# Computed interface changes in a nanobody against a nucleotidyltransferase domain protein

The target is a nucleotidyltransferase domain-containing protein from Bacillota; the sequence shown may be one domain of it. Enzymes of this family transfer nucleotides onto other molecules.

Target sequence: MEQAIWEELAEGMANILGDKLEAVILYGSYARGTQDAESDIDIALILRGKPDRNTADHLQDFLTDMDIKHGKLFSVVDIDADRFVRLQNVLPFYRNIQTEGVVLWKTA

The site lies toward the end of the chain. Helical residues R83, R86, L87, P92, F93, Y94 and R95 surround the loop residues V90 and L91, with strand residues V77, D78 and I79 alongside. It is a largely greasy surface with aromatic rings, edged by three positively charged arginines.

The binder is a nanobody of 116 residues, whose three loops (CDR1, CDR2 and CDR3) usually make most of the contact. Both chains are numbered sequentially, not by an antibody scheme.

Starting binder sequence: EVKLVESGGGLVQPGGSLRLSCAASGSISSLEGTGWYRQTPGKQRDLVADILRDGILNYGDSVKGRFTISRDNTKNTVYLQMNSLKPEDTAVYYCYGVDEDPVKYWGQGTQVTVSS

Predicted complex (target, then binder):
Amino acid sequence: MEQAIWEELAEGMANILGDKLEAVILYGSYARGTQDAESDIDIALILRGKPDRNTADHLQDFLTDMDIKHGKLFSVVDIDADRFVRLQNVLPFYRNIQTEGVVLWKTA
Amino acid sequence: EVKLVESGGGLVQPGGSLRLSCAASGSISSLEGTGWYRQTPGKQRDLVADILRDGILNYGDSVKGRFTISRDNTKNTVYLQMNSLKPEDTAVYYCYGVDEDPVKYWGQGTQVTVSS
């Protein structure tokens, strides 16, 4: 049920972002299992570099389509892969993603 | 050494608003992250909000939609606008910062009390 949504999300993001995508991580209330009907779906994208404008626009269109299709708001943040590794034990936001996050997709 | 000084705490009625300020002694734009935690007696500190160097904002679940964090790099100050305050928002609010090394810095804390 929700697993199909996660697979659809991760597959679409991987297709759009290509080599720049290191991981897709679900965090927040959905990762903890404490979500309610008004909860956003919180997603962290771990990226190797910034996507170009065309790729960023494509991703935004995809997320808008996902929002409409599933009646949910996907709240997505981009995180630089090197900064995530370096700061994950000191920045509260990164630490929370590391400790409670559910990896939906990860590059080999 | 970065020094962080909070101000703006106080007593407010439920439904009211407060604006917290955190002034930094160094350039706040060079910090990897800065923001606010809060702590009630006998509880762990909870993340309230932070803002990262690249502009990413993060809020605790209990404050989303009611609190807004912002940063003014020219004034080396981080703000927390707190609206629709509830008694459960009563806590000591701490400003924090993380530099590039990384080293974490804490302010002294400012008391916010929401009571009728």
């Amino acid at each position: 049920m929700e697993q199909a949504i996660w697979e659809e999300l991760a597959e679409g993001m991987a297709n759009i972002l290509g080599d720049k995508l290191e991981a897709v991580i679900l965090y927040g209330s959905y990762a903890r299992g404490t979500q309610d009907a008004e909860s956003d779906i919180d997603i962290a994208l771990i990226l190797r570099g910034k996507p170009d404008r065309n790729t960023a626009d494509h991703l935004q269109d995809f997320l808008t389509d996902m929002d409409i299709k599933h009646g949910k708001l996907f709240s997505v943040v981009d995180i630089d892969a090197d900064r995530f590794v370096r700061l994950q034990n000191v920045l509260p936001f990164y630490r929370n993603i590391q400790t409670e996050g559910v990896v939906l997709w990860k590059t080999a | 050494e970065v020094k962080l000084v909070e101000s703006g705490g106080g007593l407010v009625q439920p439904g009211g608003s407060l604006r917290l300020s955190c002034a930094a002694s160094g350039s706040i734009s060079s910090l990897e992250g800065t923001g606010w935690y809060r702590q009630t007696p006998g509880k762990q500190r909870d993340l309230v909000a932070d803002i990262l160097r690249d502009g990413i904002l993060n809020y605790g679940d209990s404050v989303k939609g009611r609190f807004t964090i912002s940063r003014d790099n020219t004034k080396n100050t981080v703000y927390l606008q707190m609206n629709s305050l509830k008694p459960e928002d009563t806590a000591v609010y701490y400003c924090y910062g993380v530099d590039e090394d990384p080293v974490k810095y804490w302010g002294q804390g400012t008391q916010v009390t929401v009571s009728s």

Structures and binding outcomes here are all computed; none is measured. The model does not place the starting binder on the target with confidence. Each round is compared with the parent sequence, meaning the best design so far.

**Round 1.** The replacement is G33Q, in the binder's CDR1. The G33Q variant, modelled in complex with the target, is seemingly a weaker binder, and the parent sequence stays. Glutamine gives a bare glycine position a long polar side chain. Neither version has a trustworthy placement, so the contacts cannot explain the drop.

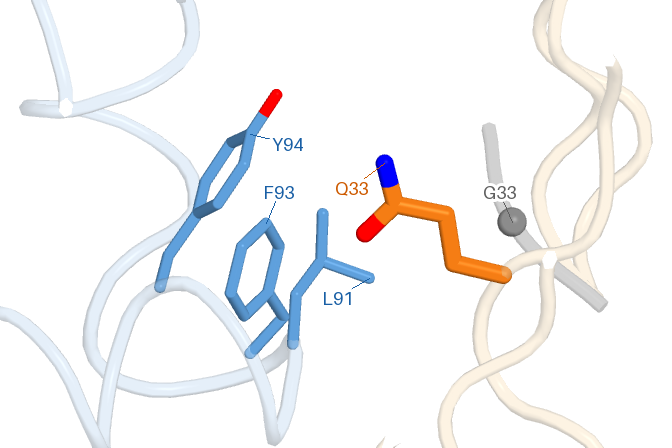
Close-up of G33Q, with the old side chain in gray, the new one in orange and target residues L91, F93 and Y94 in blue. The close-ups each come from a single predicted structure, whose polar contacts are dashed; the text goes by what most predictions agree on, which may be fewer bonds.

**Round 2.** Two CDR2 replacements come together, D50N and N58S. From what the model says, the pair likely has almost no effect on binding, and the parent sequence stays. D50N removes a negative charge, while N58S shortens a polar side chain. With no reliable placement before or after, the contacts do not show why the pair is neutral.

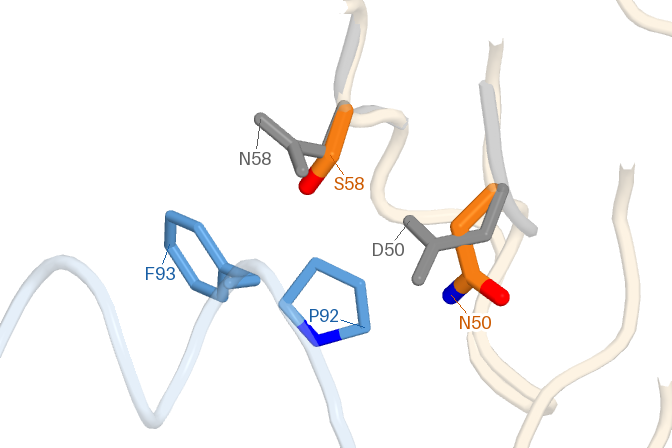
Close-up of N58S and D50N, with the old binder laid onto the new pose and target residues P92 and F93 drawn.

**Round 3.** Two CDR3 replacements come together, E100Y and P102R. For this double mutant, predicted target binding is greatly enhanced, and it becomes the parent sequence. A confident placement now appears: Y100 lies against the target's R86 and bonds to it through its own backbone, while R102 rests on V90. An aromatic ring can cover an arginine side chain broadly, which may help, but the gain belongs to the pair.

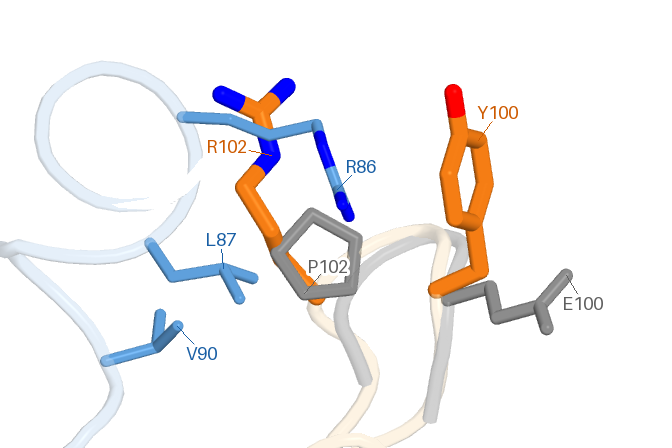
Close-up of P102R and E100Y, with target residues R86, L87 and V90 drawn.

**Round 4.** The replacement is L52Y, in CDR2. If L52Y is applied to the binder, binding is predicted to go up, and the variant becomes the parent sequence. L52 already sits against the target's L91, F93 and Y94; Y52 keeps all three contacts and adds a side-chain hydrogen bond to the backbone of F93. I56 also gains contact with Y94, although E32, Y37 and D61 each lose a contact elsewhere. The likely benefit is that tyrosine combines a greasy ring with a polar group.

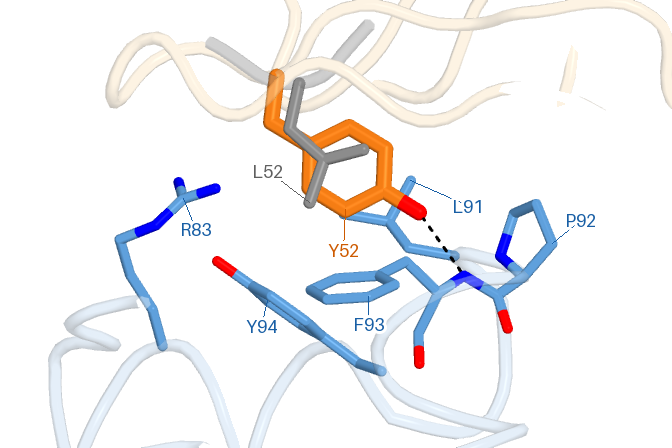
Close-up of L52Y, with target residues R83, L91, P92, F93 and Y94 drawn.

**Round 5.** Two CDR3 replacements come together, Y100F and R102Q. With the parent sequence as the baseline, the pair is predicted to lower affinity for the target severely, and it is not carried forward. Y100 loses its contact and backbone bond with R86, R102 loses V90, and the whole binder shifts. Phenylalanine keeps the ring and glutamine drops the positive charge, but the model cannot say which replacement does the damage.

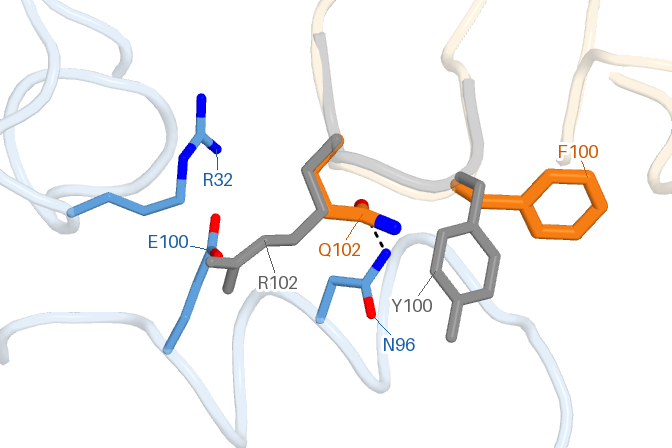
Close-up of R102Q and Y100F, with the old binder laid onto the new pose and the target's own R32, N96 and E100 drawn.

**Round 6.** The replacements are R53Y in CDR2 and Y100N in CDR3. Following this pair, the target is expected to be bound worse than by the parent sequence, which stays. Y53 settles against the target's R83, which R53 only grazes. N100, however, keeps just a faint touch on R86, where Y100 had both side-chain contact and a backbone bond. The smaller, non-aromatic asparagine may cover R86 too poorly for the new contact to compensate.

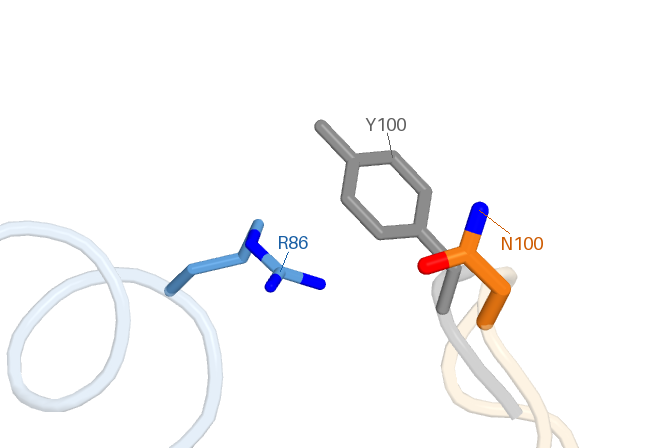
Close-up of Y100N, with target residue R86 drawn.

**Round 7.** The replacements are Y52L in CDR2 and Y100D in CDR3. The double variant, modelled in complex with the target, is seemingly a far weaker binder, and the parent sequence stays. L52 still covers L91, F93 and Y94 but loses the hydrogen bond to the backbone of F93. D100 is left with only a slight touch on R86, and I56 loses Y94. Both positions give up contact, so the large loss cannot be assigned to either one.

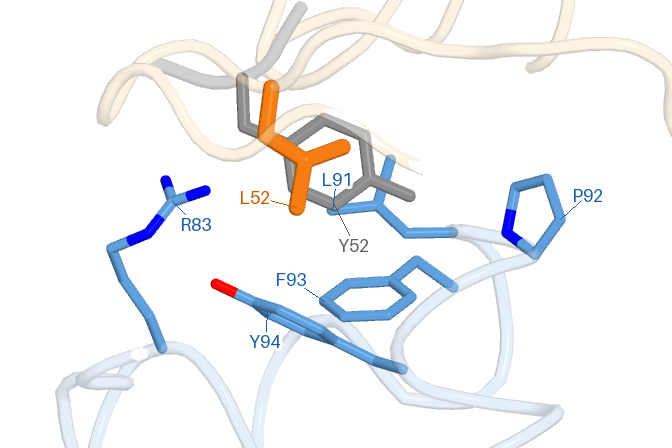
Close-up of Y52L, with target residues R83, L91, P92, F93 and Y94 drawn.

**Round 8.** The replacement is Y52V, in CDR2. From what the model says, Y52V likely diminishes binding by a wide margin, and the parent sequence stays. Y52 spans L91, F93 and Y94 and bonds to the backbone of F93; with V52 the model loses its confident placement altogether. Valine is smaller and has no polar group, so it probably can replace neither the coverage nor the hydrogen bond.

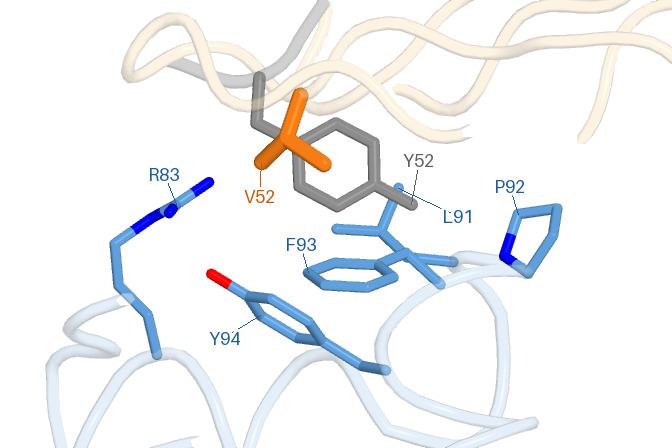
Close-up of Y52V, with target residues R83, L91, P92, F93 and Y94 drawn.

**Round 9.** The replacements are Y52F in CDR2 and Y100R in CDR3. For this double mutant, predicted target binding is strongly diminished, and the parent sequence stays. No dependable placement remains to show new contacts. F52 keeps an aromatic ring but cannot form the side-chain hydrogen bond to F93, and R100 brings positive charge to a position beside R86. Either could contribute, and this round does not separate them.

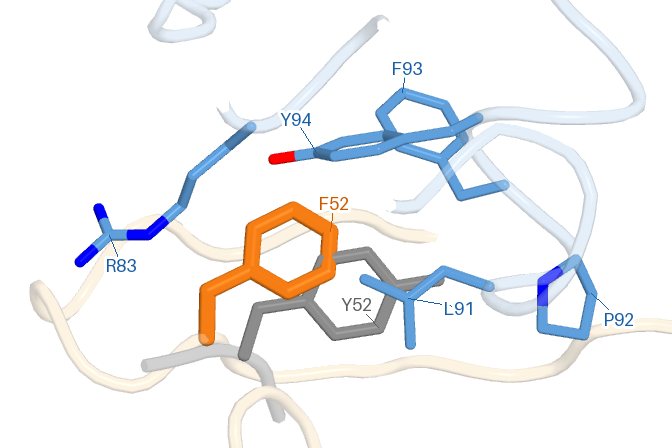
Close-up of Y52F, with target residues R83, L91, P92, F93 and Y94 drawn.

**Round 10.** The replacement is K104W, in CDR3. If K104W is applied to the binder, binding is predicted to go down sharply, and the parent sequence stays. K104 sits near the target's R95, two positive charges that should repel, so removing one might look helpful. Instead the confident placement disappears. The contacts do not explain this, though tryptophan's bulk may be hard to fit.

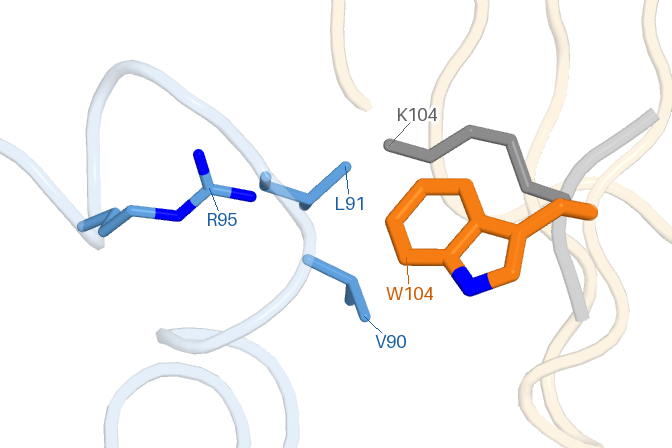
Close-up of K104W, with the variant laid onto the earlier design's pose and target residues V90, L91 and R95 drawn.

**Round 11.** The replacement is Y96V, at the start of CDR3. With the parent sequence as the baseline, Y96V is predicted to lower affinity for the target severely, and it is not carried forward. Y96 makes only light contact with L91 and P92, yet the variant has no confident placement. So slight a contact does not account for so large a loss.

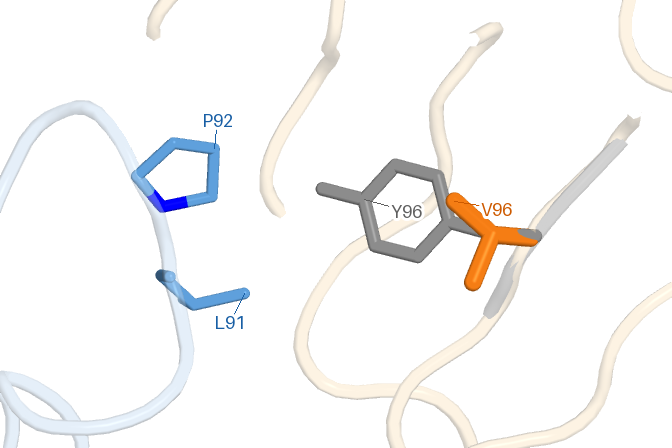
Close-up of Y96V, with the variant laid onto the earlier design's pose and target residues L91 and P92 drawn.

**Round 12.** The replacement is Y100E, in CDR3. Following Y100E, the target is expected to be bound about as well as by the parent sequence, which stays. E100 itself only brushes R86, losing the backbone bond and the close side-chain contact of Y100. Meanwhile R102 gains contact with R86 and L87, which may offset that loss.

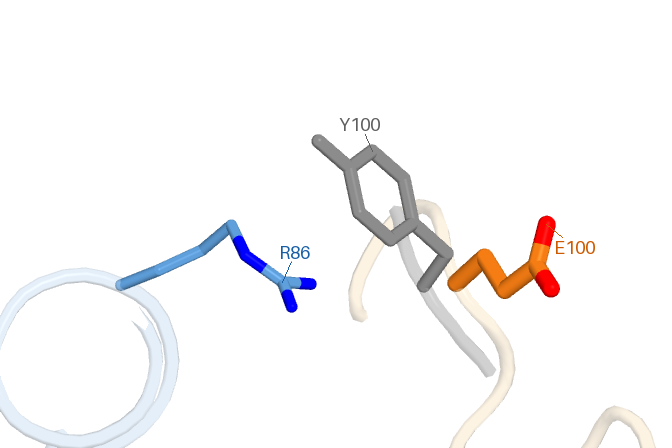
Close-up of Y100E, with target residue R86 drawn.

**Round 13.** The replacements are G33Y in CDR1 and Y96F in CDR3. The double variant, modelled in complex with the target, is seemingly a weaker binder, and the parent sequence stays. Y33 gains solid contact with L91 and P92, where G33 only grazes L91. F96 loses its light contacts, L47 leaves P92, and I56 trades Y94 for I79. The new tyrosine contact evidently does not pay for the whole change, but the contacts do not show which replacement is at fault.

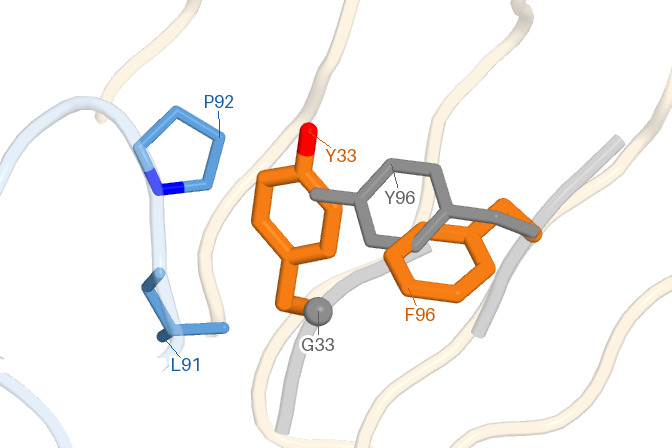
Close-up of G33Y and Y96F, with target residues L91 and P92 drawn.

**Round 14.** The replacement is D54S, in CDR2. From what the model says, D54S likely enhances binding, and the variant becomes the parent sequence. The result is surprising on contacts alone, since D54 has a salt bridge with R83 and a hydrogen bond to Y94, and S54 has neither. Elsewhere, Y100 and E32 now lie against R83, and D101 forms a salt bridge with R86, although E32 gives up its own bridge to R86. The rearranged contacts may outweigh those lost.

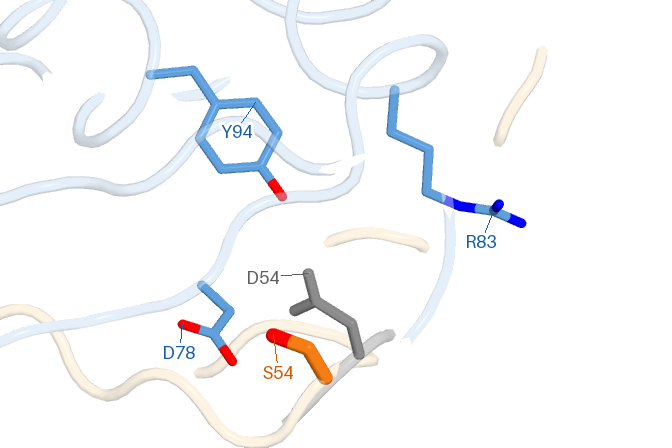
Close-up of D54S, with target residues D78, R83 and Y94 drawn.

**Round 15.** The replacement is E32R, in CDR1. For this mutant, predicted target binding is greatly diminished, and the parent sequence stays. E32 rests on R83 and L87 and forms a salt bridge with R83; R32 leaves no confident placement. Reversing the charge beside an arginine probably turns attraction into repulsion.

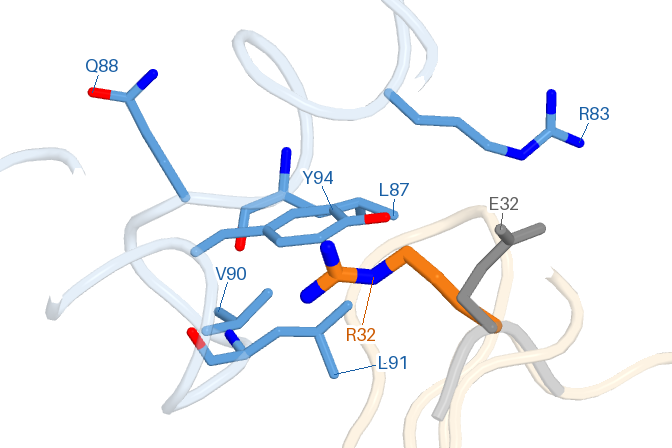
Close-up of E32R, with the variant laid onto the earlier design's pose and target residues R83, L87, Q88, V90, L91 and Y94 drawn.

**Round 16.** The replacement is Y100D, in CDR3. If Y100D is applied to the binder, binding is predicted to go down sharply, and the parent sequence stays. D100 gains a salt bridge with R83 and keeps the backbone bond to R86, while E32 picks up contacts with L91 and Y94. What disappears is the tyrosine's broad contact with R83 and R86, which the short acid probably cannot replace.

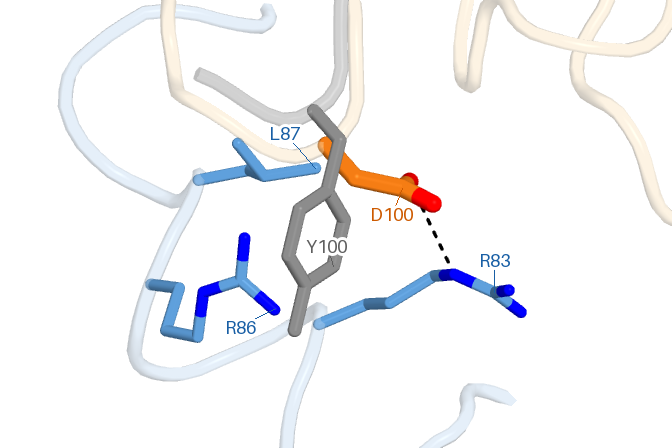
Close-up of Y100D, with target residues R83, R86 and L87 drawn.

The best design overall is the round 14 sequence, which carries E100Y, P102R, L52Y and D54S. It is predicted to bind far better than the starting binder, and its placement is confident.

Final binder sequence: EVKLVESGGGLVQPGGSLRLSCAASGSISSLEGTGWYRQTPGKQRDLVADIYRSGILNYGDSVKGRFTISRDNTKNTVYLQMNSLKPEDTAVYYCYGVDYDRVKYWGQGTQVTVSS

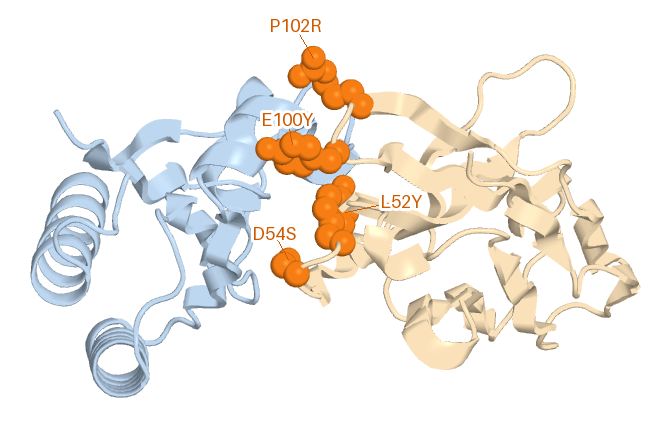
The whole final complex, with the target in pale blue, the binder in pale orange and the side chains that differ from the start shown as orange spheres.

**What this target wants from a binder**

The predictions favor a binder that covers the greasy surface and meets the arginines with aromatic or acidic side chains. At position 52, they favor tyrosine, which covers L91, F93 and Y94 and bonds to the backbone of F93. Leucine covers the same residues but ranks lower, and valine fails; phenylalanine is tried only alongside Y100R, so its own effect is unknown. Nearby, I56 and N58 rest on F93, and V98 on V90 and L91.

At position 100, tyrosine is the safest choice, lying against R83 and R86. Glutamate matches it in one earlier background, but aspartate alone is far worse in the final one, so an acid is no dependable substitute. Position 32 favors glutamate facing R83, and arginine there should be avoided. D101 adds a salt bridge with R86. More acid is not always better, however: serine outranks aspartate at position 54.

R102 reaches V90 despite lying near R86, but it is tested only together with changes at position 100, so its own value is uncertain. K104 and Y96 are best left alone, since K104W and Y96V are both predicted to be very costly for reasons the contacts do not reveal. Changes at G33 also bring no predicted gain, although G33Y is tested only with Y96F.